# Tuning a nanobody against a DUF4160 protein

The target is a DUF4160 domain-containing protein from Bacteroidota: MPLYELIDGIKINVYSNDHLPPHIHALYNEYEAVVSITDKKVIRGLLPIPQLKKVKEIITGNEDDLLALFKALNPQIKNL

The binder starts as this nanobody: QVQLVESGGGVVQTGDSLMLSCTVSGHTVSDVDMGWFRQTPRKQREFVAAILKVGDVTIYGNSVKGRFTVSRDNAKNMVYLRMNSLKPEDTAVYFCAVGPKNRLFSMKSNRWDYWGQGTQVTVSS

Structure prediction before any mutation:
């Protein structure tokens, strides 16, 4: 349910009850990757190279929004 | 078809409180993200606060956090902004807005779909 964006078949989610570092989940077909918002590195999983590049572009263009949203959905994480 | 009407603006003193209201027609306020923005003549429209459709989650701009509270009344189809500890820097036209239907929150004003006419808040020294 907490969908941030759906573009070009790429689904980006931000979840509640999660943990640091601040991250998004990117889904494309059978692929899923967890990507750090601040450094844009893949923490877990994988995406095909074109889709991962697109996800990093989306994060870069929306970093402040995604951080604010991650913090708001995860109030248990102090000093975020 | 969507209409937003802000009310409750006025002239107040530094340290005062004020509550703004936004009456919404054409959408149900619990089904969308609702937001407040403000604008001064020399600056771009600044994000103030939002209440998200997901879990009534609230988000505040850094300059108002701890002083302002956003809420909604689903039965009246209204959204509110309670502003405490007002400062001259809070002087602005305040706008209510409806966010994107199928996307999450953004602080960027151009990502919001519908806007009210605005209500003036002036905070004197």

Residues are numbered sequentially along each chain, without an antibody numbering scheme. Every structure and outcome here reflects a prediction model's view of the interface, not an experiment.

The site has two parts. Near the target's N terminus, binder L104 in the CDR3 loop rests against target L3 and Y4, pairing its backbone with that of Y4. Along a helical stretch, V57 and I59 of CDR2 cover target A72, with I59 also reaching target L69. CDR3 adds polar contacts there: S106, M107 and K108 engage target D65, and R111 hydrogen-bonds to target N62.

Each round mutates the baseline, the best binder so far.

## Round 1: I59R/F105Y

I59R/F105Y ranks worse than the starting design. Arginine at 59 gives up isoleucine's hydrophobic contacts with target L69 and A72 and forms a salt bridge with target D65. Y105 lies against target D65 and L69.

The pose shifts. Binder R103 and L104 gain contacts, but K108 loses its own bridge to target D65 and R111 loses its hydrogen bond. The new charge pair may simply replace an existing one, at the cost of useful packing.

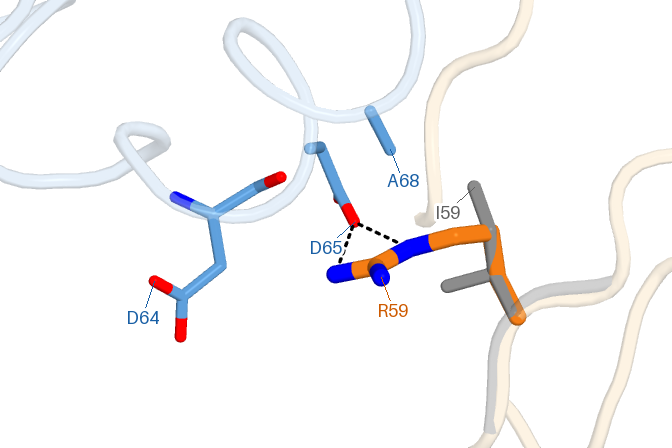
I59R near target D64, D65 and A68, with the old binder laid onto the new pose (old side chain gray, new orange, target residues blue). Throughout, dashed lines are the polar contacts of just the one model drawn; only those that persist from model to model count as bonds in the text.

## Round 2: L52Y/S106D

With L52Y/S106D, predicted affinity falls sharply. The model cannot place this variant reliably, so only the old contacts offer clues. L52 in CDR2 just grazes target L69, while S106 hydrogen-bonds to target D65. Aspartate at 106 would put two negative charges together, although the bulkier tyrosine could also be responsible.

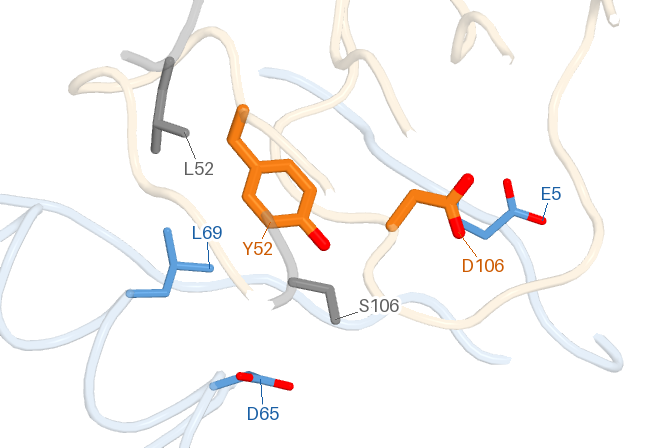
L52Y/S106D with target E5, D65 and L69.

## Round 3: K53W/M107S

K53W/M107S is predicted to be advantageous and becomes the baseline. Position 53 in CDR2 has no stable target contact before or after. At 107, serine gives up methionine's packing against target D64 and A68, keeps the backbone hydrogen bond to target D65 and adds one from its hydroxyl.

Nearby, binder I59 gains packing with target A68, L104 with target V14, and F105 with target D65, while R111 lets go of target N62. A smaller residue at 107 may let the loop settle closer, but the two mutations are not tested separately.

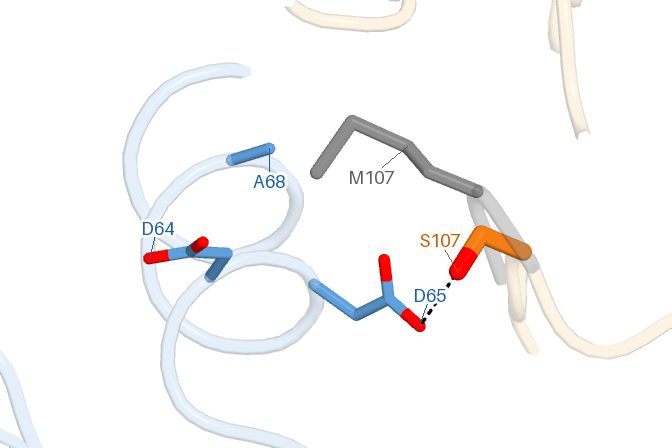
M107S beside target D64, D65 and A68.

## Round 4: L52F/S107G

L52F/S107G ranks far worse than the new baseline, and no reliable pose emerges. Glycine removes the hydroxyl that bonds to target D65 and may loosen CDR3. Phenylalanine adds a ring where leucine only brushes target L69, possibly crowding the binder's own loops. Either change could account for the loss.

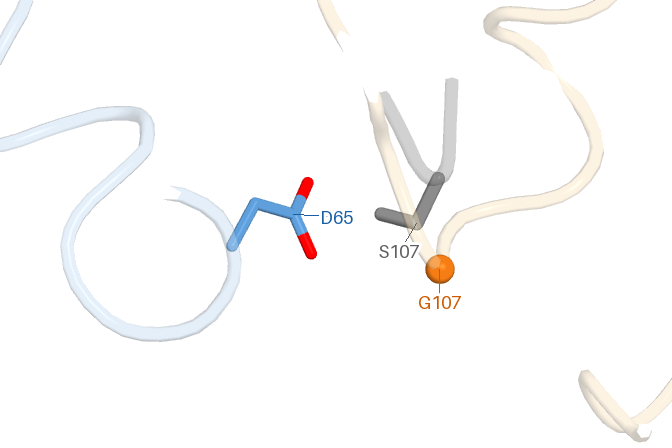
S107G next to target D65.

## Round 5: L52R/R103F

Predicted affinity decreases steeply for L52R/R103F, whose placement on the target is uncertain. Both original residues are peripheral in the baseline, with L52 near target L69 and R103 near target Y4 and E5. Such light contacts do not explain so large a drop.

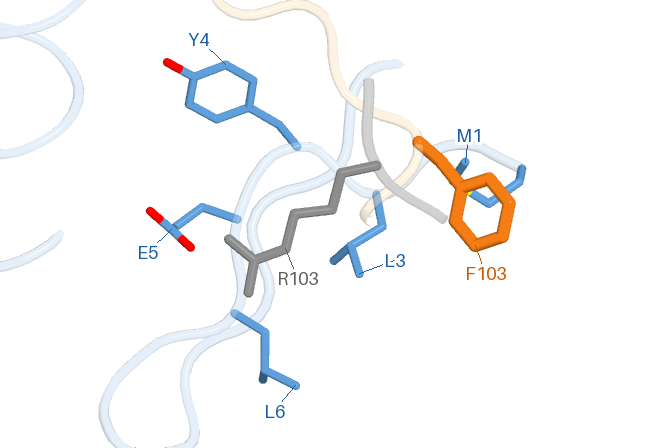
R103F laid onto the baseline pose, near target L3, Y4 and E5.

## Round 6: S106A/S107Y

S106A/S107Y is predicted to be severely damaging. The model finds no convincing arrangement for the complex. S106 now only skims target D65, whereas S107 bonds to it through both backbone and side chain. A tyrosine ring may not fit that close approach, though alanine at 106 could contribute too.

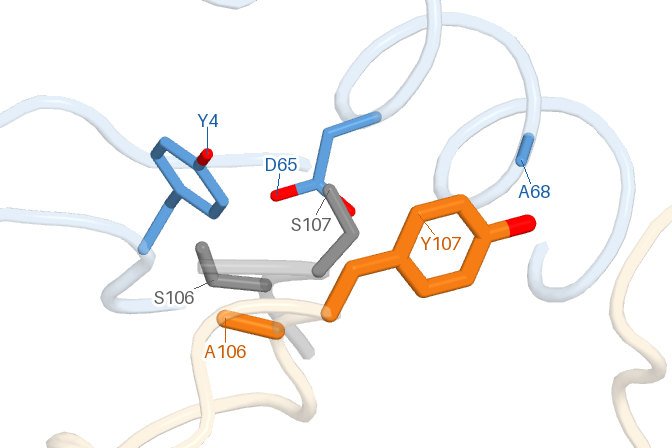
S106A/S107Y with target Y4, D65 and A68.

## Round 7: L104F/S107D

L104F/S107D ranks far below the baseline and yields no dependable pose. L104 normally nestles among target L3, Y4, V14 and L69, a hydrophobic patch where a rigid ring may fit less well. Aspartate at 107 would also face the negative charge of target D65, plausibly turning a hydrogen bond into repulsion.

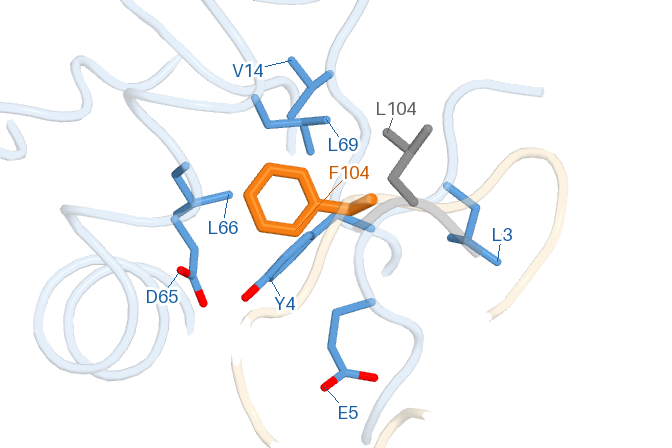
L104F laid onto the baseline pose, among target L3, Y4, V14 and L69.

## Round 8: F105L/S107L

Predicted affinity falls with F105L/S107L. Leucine at 107 keeps the backbone hydrogen bond to target D65, but its side chain offers that carboxylate only nonpolar contact. At 105, packing moves from target D65 to L69.

Binder L104 also reaches target L73, and R111 gains a hydrogen bond to target Y4. These additions apparently do not offset the lost ring at 105, the bulkier residue at 107, or both.

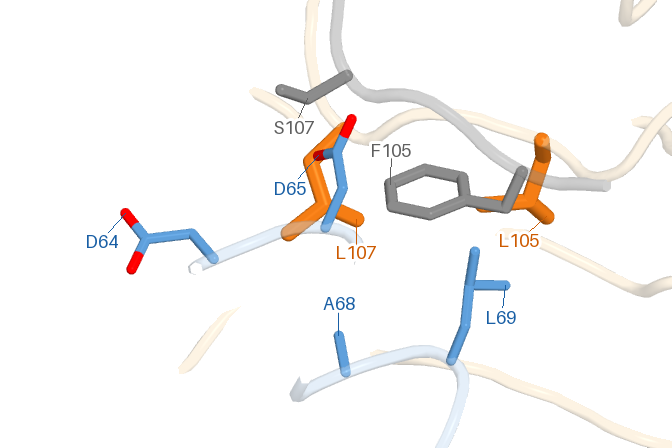
F105L/S107L against target D64, D65, A68 and L69.

## Round 9: R103V/L104T

R103V/L104T is predicted to be damaging. Position 103 remains at the fringe of the interface. T104 touches target P2 and L69 and makes a backbone hydrogen bond with target L3, but loses leucine's packing against target L3, Y4 and V14. A shorter, more polar side chain probably fills this patch less well.

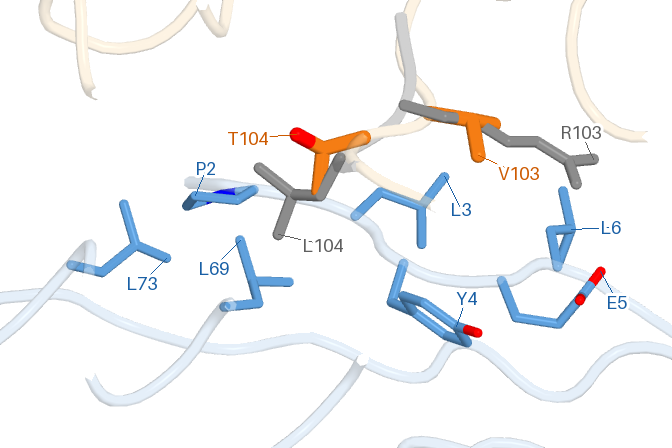
R103V/L104T with target P2, L3, Y4 and L69.

## Round 10: S106E/S107F

For S106E/S107F, predicted affinity decreases greatly, and the model cannot settle on a binding mode. Glutamate brings negative charge toward target D65, while phenylalanine replaces a small hydrogen-bond donor with a large ring. Repulsion and crowding are both plausible, echoing rounds 2 and 6.

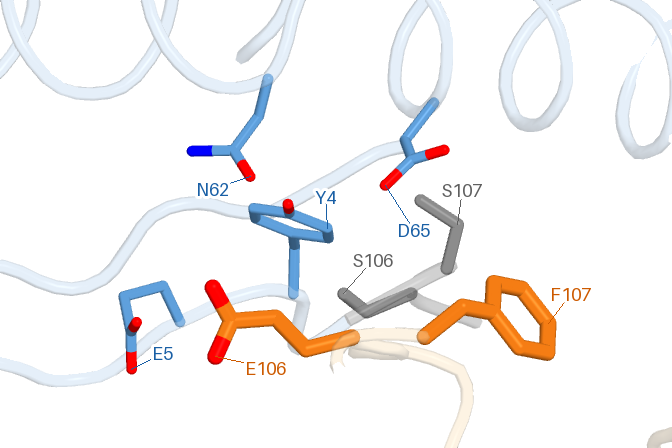
S106E/S107F laid onto the baseline pose, near target Y4, E5, N62 and D65.

## Round 11: N102G/L104F

N102G/L104F ranks worse. N102 has no lasting target contact, and its replacement only brushes target L3. F104 sits against target P2, L3 and L69 and bonds to the L3 backbone, but lacks leucine's contacts with target Y4 and V14. The ring seems a poorer match for the patch.

Because L104F retains a pose here, the larger loss in round 7 may owe much to S107D.

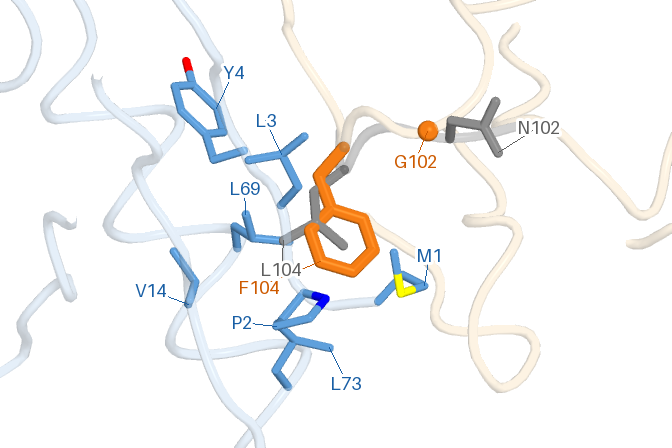
N102G/L104F with target P2, L3, Y4, V14 and L69.

## Round 12: F105W/S106G

Predicted affinity rises with F105W/S106G, and both mutations carry forward. Where phenylalanine leans only on target D65, tryptophan spreads across D65, A68 and L69 of the target helix. G106, like the serine before it, hardly meets target D65. Elsewhere, binder R111 gains packing with target Y4, and I59 loses target A68.

Broader coverage by the indole ring is a reasonable explanation, though glycine may help by letting the loop bend.

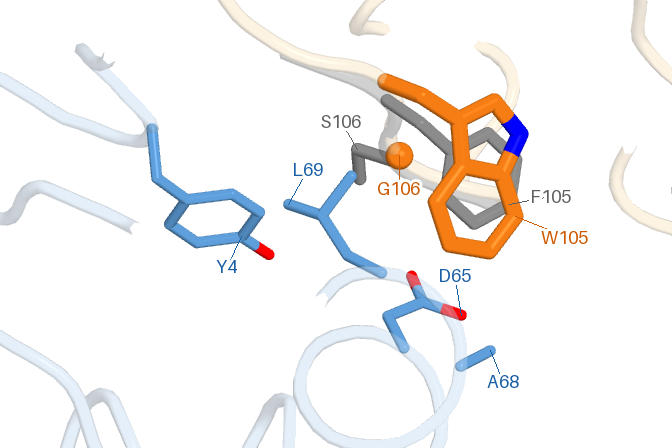
F105W/S106G beside target Y4, D65, A68 and L69.

## Round 13: R103P/L104V

R103P/L104V is predicted to be highly damaging, leaving no trustworthy pose. In the current baseline, R103 forms a salt bridge with target E5, and L104 contacts target P2, L3, Y4, V14 and L69. Proline removes the charge and may distort the neighboring backbone hydrogen bond between L104 and target L3. Valine has less reach into the hydrophobic patch.

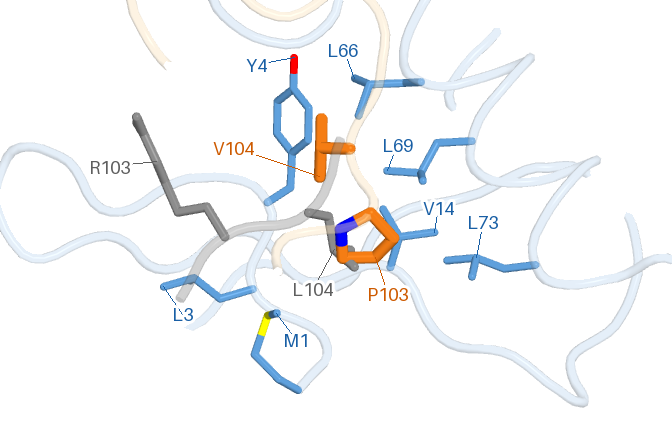
R103P/L104V laid onto the baseline pose, near target L3, Y4, V14 and L69.

## Round 14: W53R/N110S

W53R/N110S ranks better and takes over as the baseline. Both tryptophan and arginine at 53 merely graze target M1, and neither residue at CDR3 position 110 makes a steady contact. The contacts do not explain this gain.

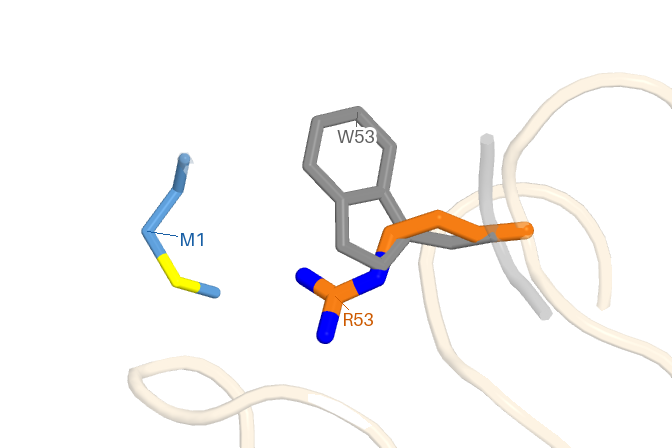
W53R near target M1.

## Round 15: R103M/S107T

Predicted affinity falls a long way with R103M/S107T, and the binder's position becomes uncertain. Methionine keeps much of arginine's length but cannot form the salt bridge with target E5. Threonine retains a hydroxyl for target D65, yet its extra methyl group may crowd the backbone contact. Their shares of the loss cannot be separated.

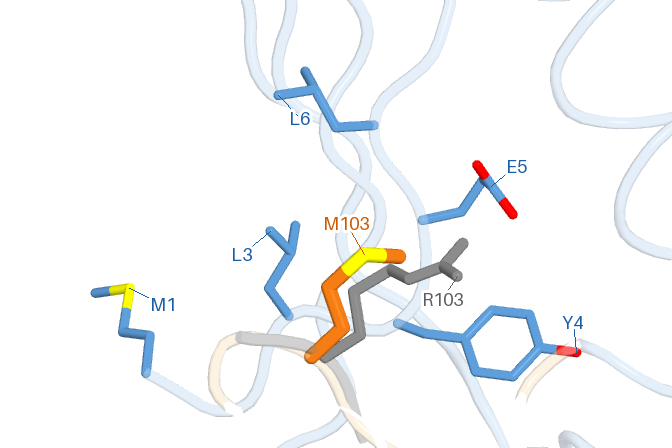
R103M with target L3, Y4 and E5.

## Round 16: S107N/R111S

S107N/R111S ranks much worse, with no well-defined complex. By now R111 lies against target Y4, hydrogen-bonds to its backbone and forms a salt bridge with target E5. Short, neutral serine is unlikely to replace all that. Asparagine at 107 is still polar, but may be too long to reproduce serine's geometry at target D65.

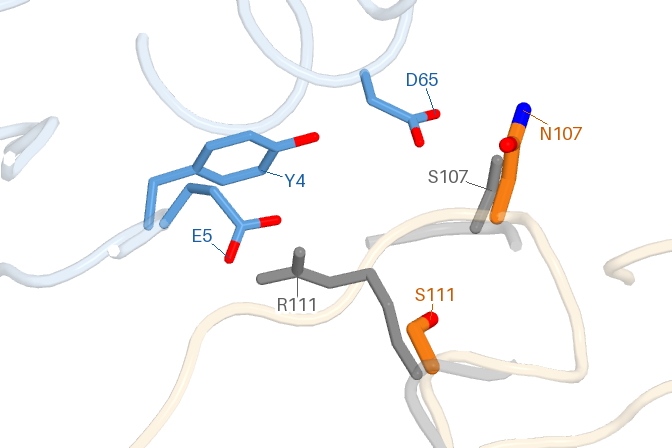
S107N/R111S laid onto the baseline pose, with target Y4, E5 and D65.

## Round 17: I59V/K108M

I59V/K108M is predicted to be strongly damaging, and the model offers no firm placement. Valine shortens a side chain that rests on target A72. Methionine removes the amino group that hydrogen-bonds to target N62, along with a positive charge near an acidic surface. Together they may weaken the hold on both ends of the helical stretch.

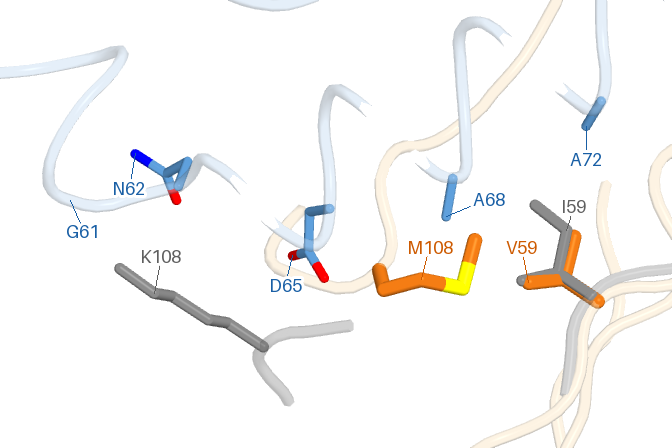
I59V/K108M laid onto the baseline pose, along target N62, D65, A68 and A72.

## Round 18: V57P/S107A

V57P/S107A is predicted to be tolerated: it ranks about the same, and the baseline stays. Proline preserves valine's contact with target A72. Alanine keeps the backbone hydrogen bond to target D65 but loses the side-chain one. Binder I59 regains target A68, while K108 loses its bond to target N62.

Unless proline is compensating, this suggests that small size at 107 matters more than the hydroxyl.

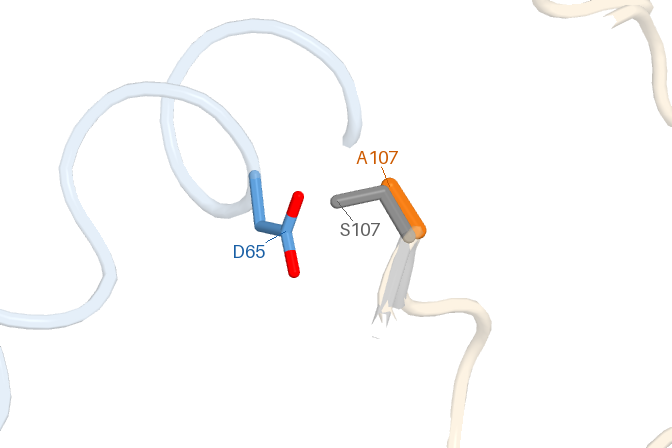
S107A beside target D65.

## What this target wants

The best design comes from round 14 and ranks far better than the start, with a confidently predicted interface. Its net mutations are K53R/F105W/S106G/M107S/N110S.

Final sequence: QVQLVESGGGVVQTGDSLMLSCTVSGHTVSDVDMGWFRQTPRKQREFVAAILRVGDVTIYGNSVKGRFTVSRDNAKNMVYLRMNSLKPEDTAVYFCAVGPKNRLWGSKSSRWDYWGQGTQVTVSS

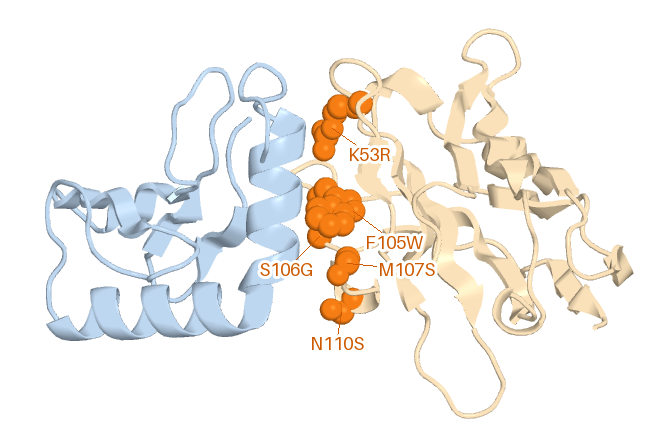
The final complex, with the target pale blue, the binder pale orange and side chains that differ from the start as orange spheres.

The predictions favor an interface carried by CDR3. Leucine at 104 fills the patch formed by target P2, L3, Y4, V14 and L69, and variants with phenylalanine, threonine or valine there all rank worse. Tryptophan at 105, paired with glycine at 106, covers the target helix. Serine at 107, or possibly alanine, presents its backbone to target D65 with little bulk.

Around this core, the favored design has arginines at 103 and 111 facing target E5, and lysine at 108 near target N62. CDR2 supplies nonpolar cover for target A72 through isoleucine at 59 and valine or proline at 57. R53 and S110 belong to the best design but have no clear interface role.

The predictions disfavor acidic residues at 106 or 107, bulky residues at 107, and loss of the positive charges at 103, 108 and 111. Every variant replacing binder L52 also ranks far worse, despite its slight contact. Since all mutations come in pairs, these preferences for single positions remain inferences.